# Refining a minibinder against a halobacterial output domain

The target was a halobacterial output domain-containing protein from Halobaculum. Its binding site combined an exposed β-strand with a neighbouring stretch of helices and loops, where hydrophobic side chains lay beside acidic ones.

Target sequence: MADGSDEDGSCGDDEIAHAQYDWSSTAPSIAVVETLALAFGREAATLEPLFDAVDPDALDAFFQSESVTESATEVVVTFTVAGRRVTVRGGGGVLVRSNSDDE

Starting binder, 87 residues: VTLELERDGEIVAEISVDIDEENRSLSVTVELFNPEGLSPREVIRLIEMLFGWAIRRLRERGLDDLIEPAERRFDEMLDMFRALAAA

A model of the two together, with the target as the first chain:
Amino acid sequence: MADGSDEDGSCGDDEIAHAQYDWSSTAPSIAVVETLALAFGREAATLEPLFDAVDPDALDAFFQSESVTESATEVVVTFTVAGRRVTVRGGGGVLVRSNSDDE
Amino acid sequence: VTLELERDGEIVAEISVDIDEENRSLSVTVELFNPEGLSPREVIRLIEMLFGWAIRRLRERGLDDLIEPAERRFDEMLDMFRALAAA
Repeated sequence: MADGSDEDGSCGDDEIAHAQYDWSSTAPSIAVVETLALAFGREAATLEPLFDAVDPDALDAFFQSESVTESATEVVVTFTVAGRRVTVRGGGGVLVRSNSDDE
Repeated sequence: VTLELERDGEIVAEISVDIDEENRSLSVTVELFNPEGLSPREVIRLIEMLFGWAIRRLRERGLDDLIEPAERRFDEMLDMFRALAAA
């Protein structure tokens, strides 16, 4: 009778926004800002929320470097911005997900 | 601030920077969960990403006296991983 379905436990697809970019043509920092704008609706997402979490110039350099672009294994970096989890993939994917699992 | 590096769906590293304004301290932590899935050059890049943020944050909070110690700590960590990358 101890069947462990948690009444508040919600895992999995809390995706708010997802976009695909080409790092050779779009800076990852701009991609994150644009994807956050999608996640928050049309209210202006600015670089300021990104600055609260990471250095945007360093983010750009990371995903545009030869070590990442030439890697056979996709590198993925995850961090939190403005209360959302942001995942940036070496292959160009940017995903914004809810940071809370319990609602 | 925490950055998580993933490879093949597995978290391989986590890098955190914490600034404690009350104690006027900065801490930088690197955890390696799967060294075989990790490149020292990738860790260097993640540390650099947090370094710029940390310096900017210290200036914003009026903790300018911590900037030099922070730069030395980040340089020490970068040099360690640069040596690993060259080996």

All structures and binding changes here were predicted by a computational model, and none was measured.

The binder's first strand paired with the target strand at Val76 and Thr78, while its first helix lay across target Val54, Ala58, Leu59 and Phe62. Each mutant was built on and compared with the incumbent, the best design up to that point. All mutations were in the binder, and residues belong to the binder unless labelled as the target's.

## The strand edge and its neighbours

The first mutant was E6K+R7D+R56W. Glu6 had paired its backbone with target Val76, Arg7 had rested on target Thr73, and Arg56 had formed a salt bridge with target Asp55. It ranked worse, and the model could not place it reliably. Trading away both arginines may have been costly against an acidic surface.

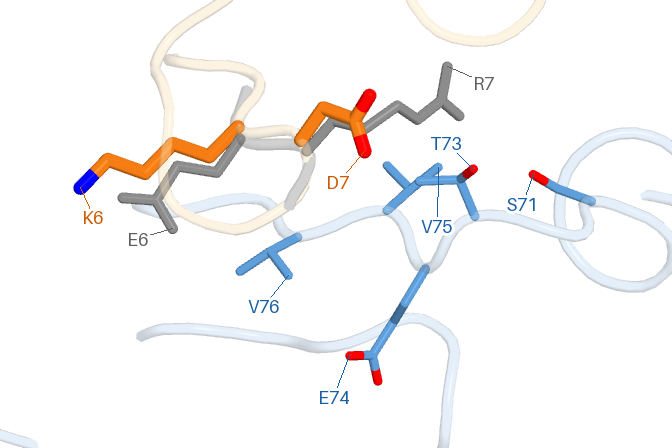
E6K and R7D overlaid on the earlier pose near target Thr73 and Val76, with old side chains gray, new ones orange and target residues blue. Throughout, dashed lines are the polar contacts of just the one model drawn; some don't hold up in repeat predictions, and the text doesn't count them.

L5D+E6H changed Leu5, which had grazed target Val75, Val76 and Val77, along with the strand-pairing Glu6. This mutant scored far below the incumbent and had no dependable pose. Aspartate is a poor strand former, and its charge probably suited the valines badly, though histidine may have contributed.

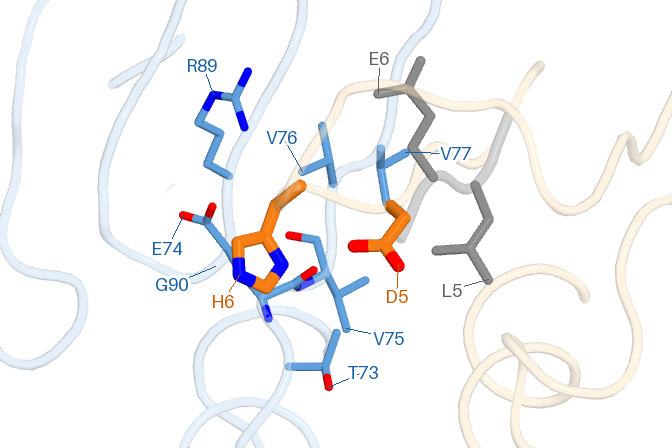
L5D and E6H overlaid on the earlier pose beside target Val75, Val76 and Val77.

V1N+E6W+R45Y replaced Val1, which had touched target Ala53, Glu6 on target Val76, and Arg45, which had leaned on target Phe62. The modelled interaction got stronger, and this mutant became the incumbent. Asn1 hydrogen-bonded to the backbone of target Ala53, Trp6 preserved the strand pairing, and Tyr45 spread over target Ala61, Phe62 and Ser65. Broader aromatic packing plausibly helped, but the three contributions could not be separated.

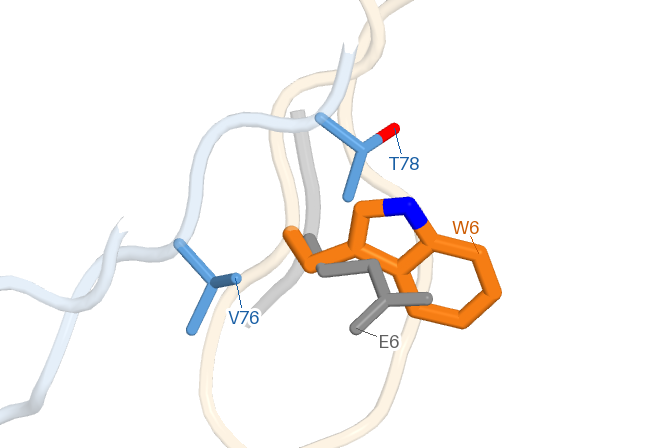
E6W beside target Val76 and Thr78.

## The helix face and the adjoining strand

In R7F+R56E+R57I, three arginines were replaced. Arg7 had contacted target Ser71 and Thr73, Arg56 had lain against target Phe51, and Arg57 had brushed target Asp52. The mutant ranked far worse, with no trustworthy placement. Removing three positive charges and adding a negative one likely made the binder a poorer match for the acidic target.

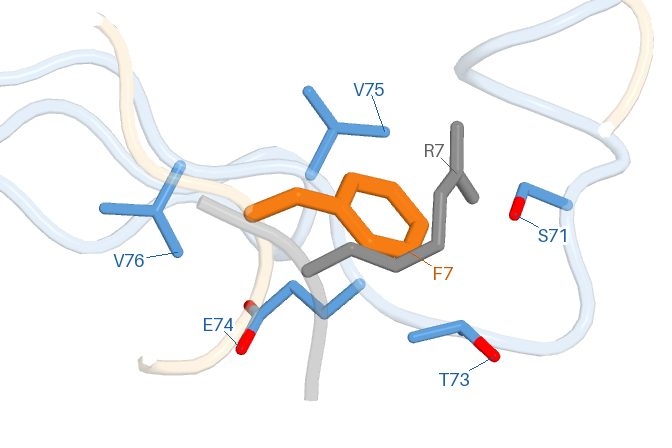
R7F near target Ser71, Thr73 and Val75.

M49H stood alone. Met49 had packed against target Ala58, Leu59 and Phe62, with a backbone hydrogen bond to target Asp55. The mutation was predicted to diminish binding greatly, and no convincing complex emerged. A rigid, polar ring apparently could not substitute for a flexible, nonpolar chain in this hydrophobic patch.

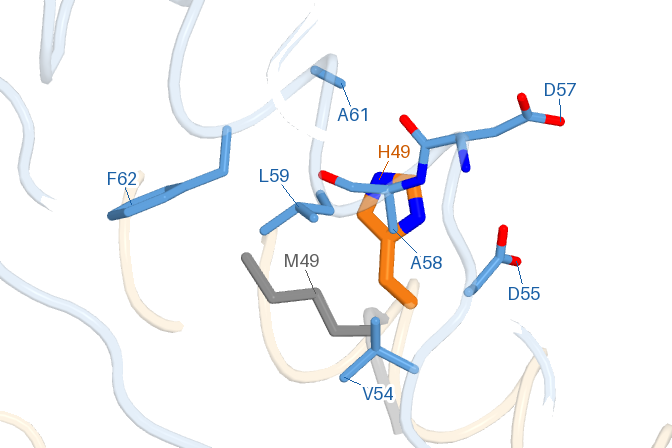
M49H overlaid on the earlier pose among target Val54, Ala58, Leu59 and Phe62.

Next came E4Q+R7F+Y45F. Glu4 had hydrogen-bonded to target Thr78 and formed a salt bridge with target Arg85, Arg7 had met target Ser71 and Thr73, and Tyr45 had covered target Ala61, Phe62 and Ser65. The mutant scored below the incumbent. Gln4 reduced the salt bridge to a hydrogen bond, Phe7 packed on target Thr73 and Val75 but lost the bond to target Ser71, and Phe45 retained its partners. The extra packing perhaps did not repay the polar losses.

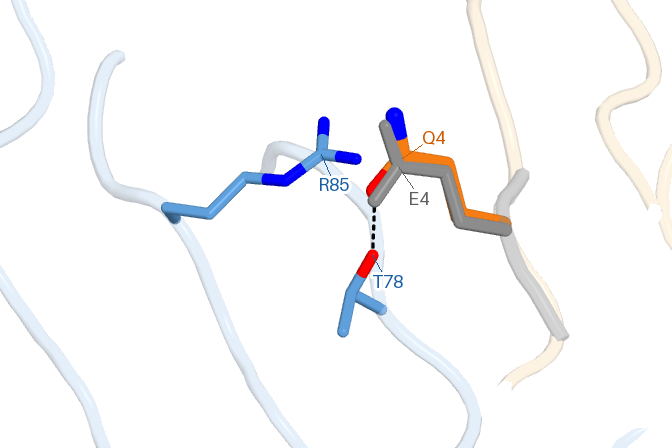
E4Q beside target Thr78 and Arg85.

L5F+L46E+E48H altered Leu5, lightly touching target Phe62 and the strand valines, Leu46, packed on target Val77, and Glu48, just reaching target Asp55 and Ala58. The modelled interaction got weaker. The binder adopted a different pose, in which none of the new residues held a steady target contact. Added bulk at 5 or charge at 46 may have disrupted the hydrophobic packing.

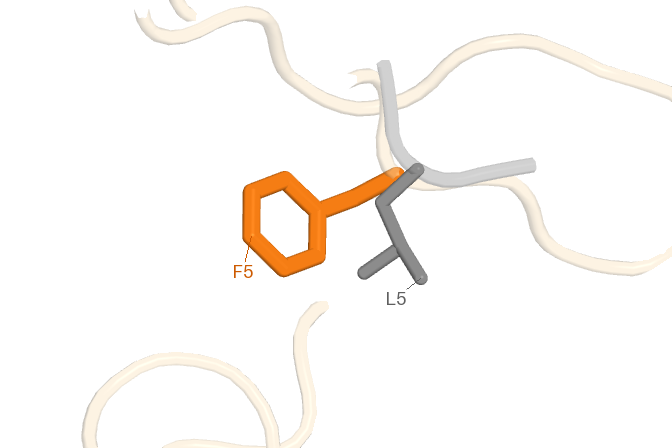
L5F, with the old binder overlaid on the new pose and no target residue close enough to draw.

L3I+W53A changed Leu3, which had contacted target Val54 and Phe79, and Trp53, which had covered target Asp52, Ala53 and Val54 and hydrogen-bonded to that aspartate's backbone. It ranked better and took over as incumbent. Ile3 kept target Val54, the binder's new Ala53 still touched target Ala53 and Val54, and Arg56 gained a salt bridge to target Asp52. Removing the large ring may have let the helix settle, although neither mutation was tested alone.

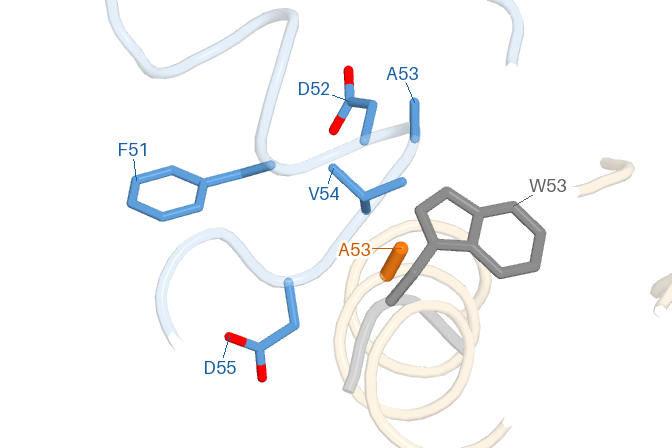
W53A facing target Asp52, Ala53 and Val54.

## Along the paired strand and the helix flank

N1P+W6Y+F33L involved Asn1, bonded to the backbone of target Ala53, Trp6, on target Val76, and Phe33, a loop residue without lasting target contact. The ranking hardly moved, so the incumbent stayed. Pro1 lost the hydrogen bond, and Tyr6 kept the backbone pairing but not the packing. New contacts from Asp8 to target Glu74 and from Arg56 to target Glu48 possibly compensated.

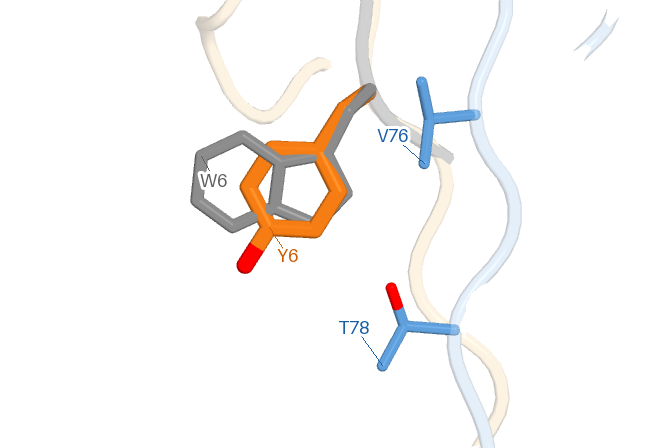
W6Y beside target Val76 and Thr78.

L5P+E48P put prolines in place of Leu5, by now packed against target Phe62 and Val75, and Glu48, which skimmed target Asp55 and Ala58. The pair was predicted to diminish binding. Pro5 only grazed target Val76 and Val77, while Pro48 remained peripheral. Proline lacks the backbone NH that strands and helices rely on, so either mutation could have added strain to the lost packing.

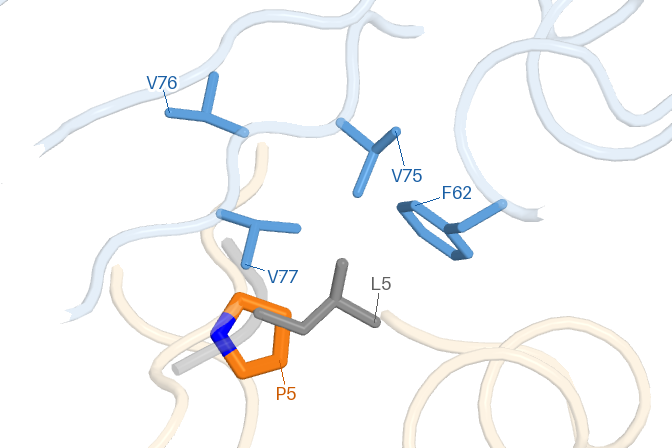
L5P near target Phe62, Val75, Val76 and Val77.

E4R+D18E changed Glu4, hydrogen-bonded to target Thr78 but lacking its salt bridge in this incumbent, and Asp18, on the second strand without steady target contact. The mutant scored about level and was not kept. Arg4 maintained the backbone pairing but sat near the like-charged target Arg85. Fresh hydrogen bonds from Trp6 to target Thr78 and Arg7 to target Ser71 may have offset the repulsion.

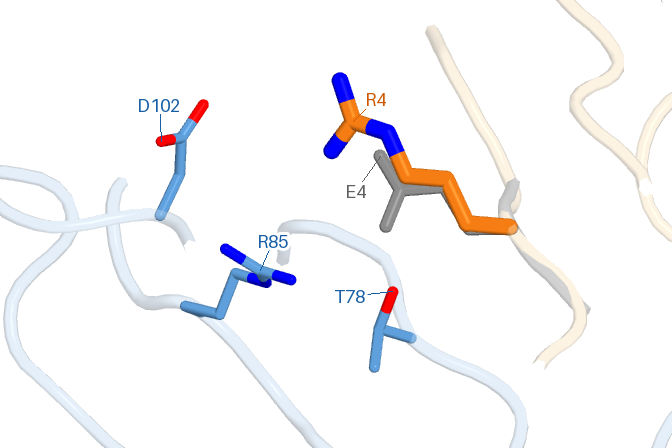
E4R near target Thr78 and Arg85.

E48K+R57Q modified two marginal contacts, Glu48 near target Asp55 and Ala58, and Arg57 near target Asp52. Predicted binding was essentially unchanged, leaving the incumbent in place. Gln57 hydrogen-bonded to the backbone of target Asp52, while Lys48 stayed at the fringe, probably too exposed for its charge to matter.

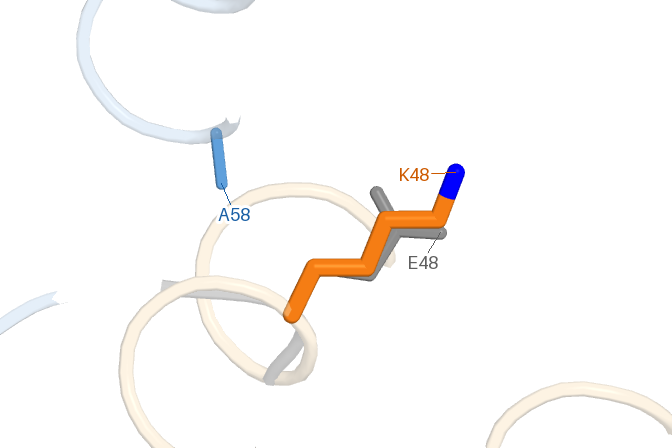
E48K beside target Ala58.

## Helix packing and the hydrophobic patch

L50A shortened a helix residue that had only brushed target Ala53. It was predicted to boost binding and became the incumbent. Ala50 made no steady target contact, but Met49 now reached target Val77, and Arg7 regained its hydrogen bond to target Ser71. The benefit therefore seemed indirect, with the smaller side chain perhaps letting its neighbours seat more closely.

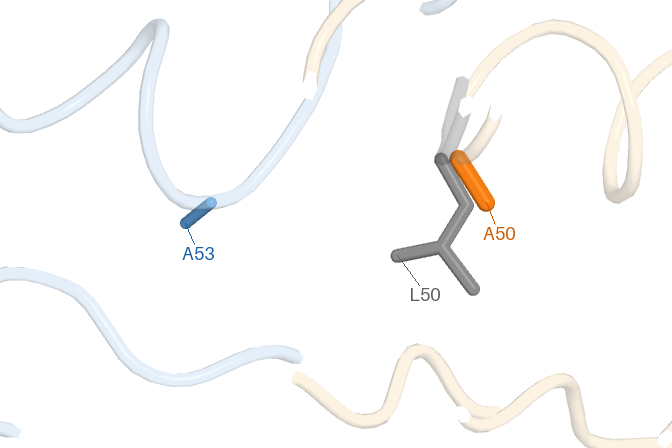
L50A near target Ala53.

E48R reversed the charge of Glu48, still in slight contact with target Asp55 and Ala58. The mutant ranked about the same and was set aside. Arg48 also grazed target Ala61 but formed no salt bridge, again suggesting that this position was indifferent to charge.

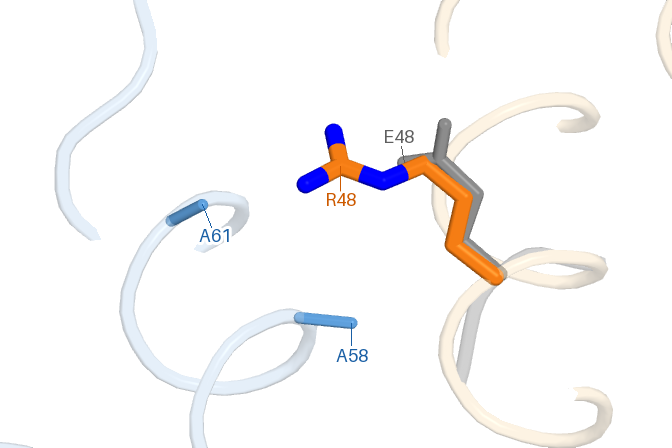
E48R beside target Ala58 and Ala61.

I47L+I55L exchanged two helix isoleucines, neither in sustained contact with the target. The modelled interaction held steady, as did the incumbent. Neither leucine engaged the target, while Glu42 picked up packing on target Phe62 and Trp6 lost its packing on target Val76. Such conservative swaps presumably disturbed the fold little.

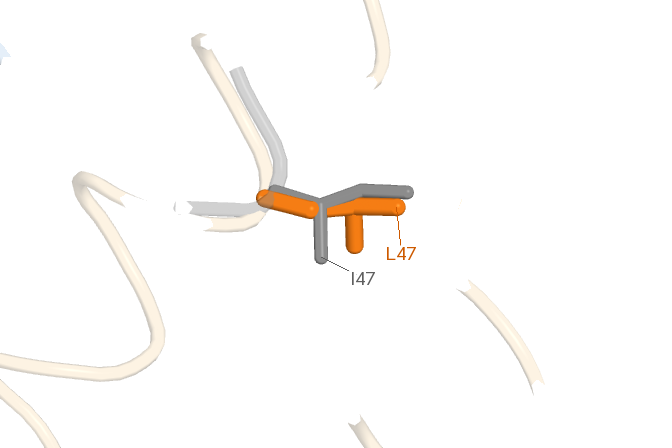
I47L, with no target residue close enough to draw.

L5E placed an acid where Leu5 had packed against target Phe62 and Val75. This mutant ranked worse. Glu5 touched the same residues, but Met49 lost target Val77, and Arg7 lost its hydrogen bonds to target Ser71 and Thr73. Holding a charge against nonpolar side chains was likely costly, even with the local contacts preserved.

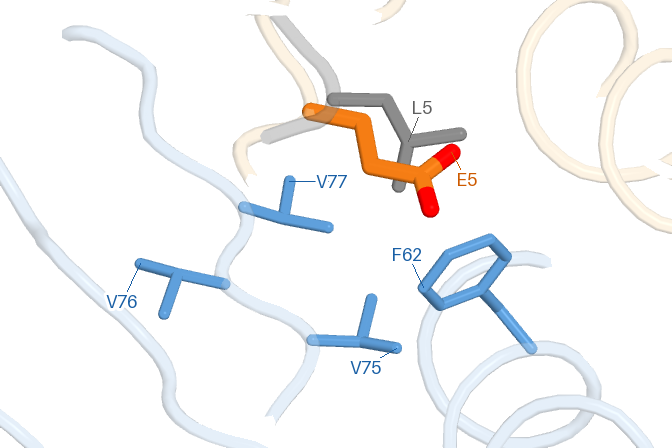
L5E beside target Phe62, Val75 and Val77.

I3W+M49F enlarged Ile3, on target Val54, and Met49, nestled among target Val54, Ala58, Leu59, Phe62 and Val77. It scored far below the incumbent, and its pose was uncertain. The rings may have overcrowded the patch. That would fit the M49H result, though Trp3 could have shared the blame.

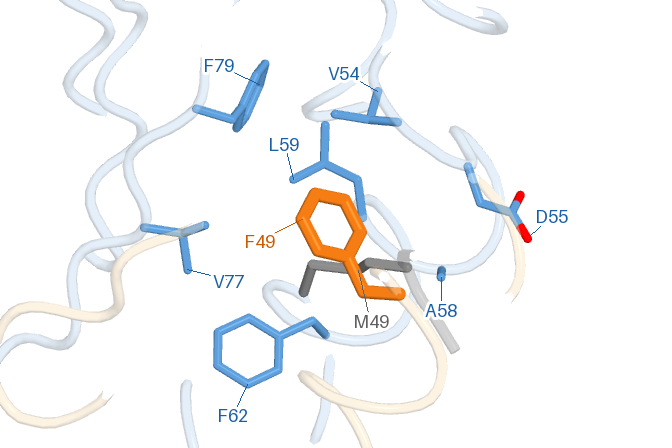
M49F among target Val54, Leu59, Phe62 and Val77.

## What the target favored

The best design carried V1N+L3I+E6W+R45Y+L50A+W53A. It ranked far better than the start, with a confidently predicted interface.

Final binder: NTIELWRDGEIVAEISVDIDEENRSLSVTVELFNPEGLSPREVIYLIEMAFGAAIRRLRERGLDDLIEPAERRFDEMLDMFRALAAA

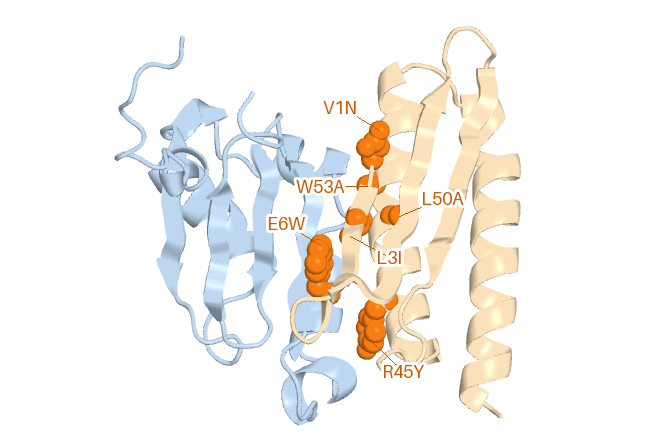
The final complex, with the target pale blue, the binder pale orange and side chains that differ from the start as orange spheres.

The predictions favored backbone pairing from positions 4 and 6 to target Thr78 and Val76, beside a closely fitted hydrophobic centre. That centre relied on flexible Met49 and aliphatic Leu5, both against target Phe62, with Ile3 on target Val54. Aromatics were accommodated at the borders, at 6 and 45, while the helix did better with small residues at 50 and 53. Only the gain at 50 was isolated.

Around the rim, the preferred design kept Glu4 by target Arg85, Arg7 by target Ser71 and Thr73, and Arg56 by target Asp52, although position 4 also tolerated arginine in one mutant. Position 48 accepted either charge. The predictions argued against rings at 49, acids at 5, prolines within the strand or helix, and stripping several arginines from a binder facing this acidic surface.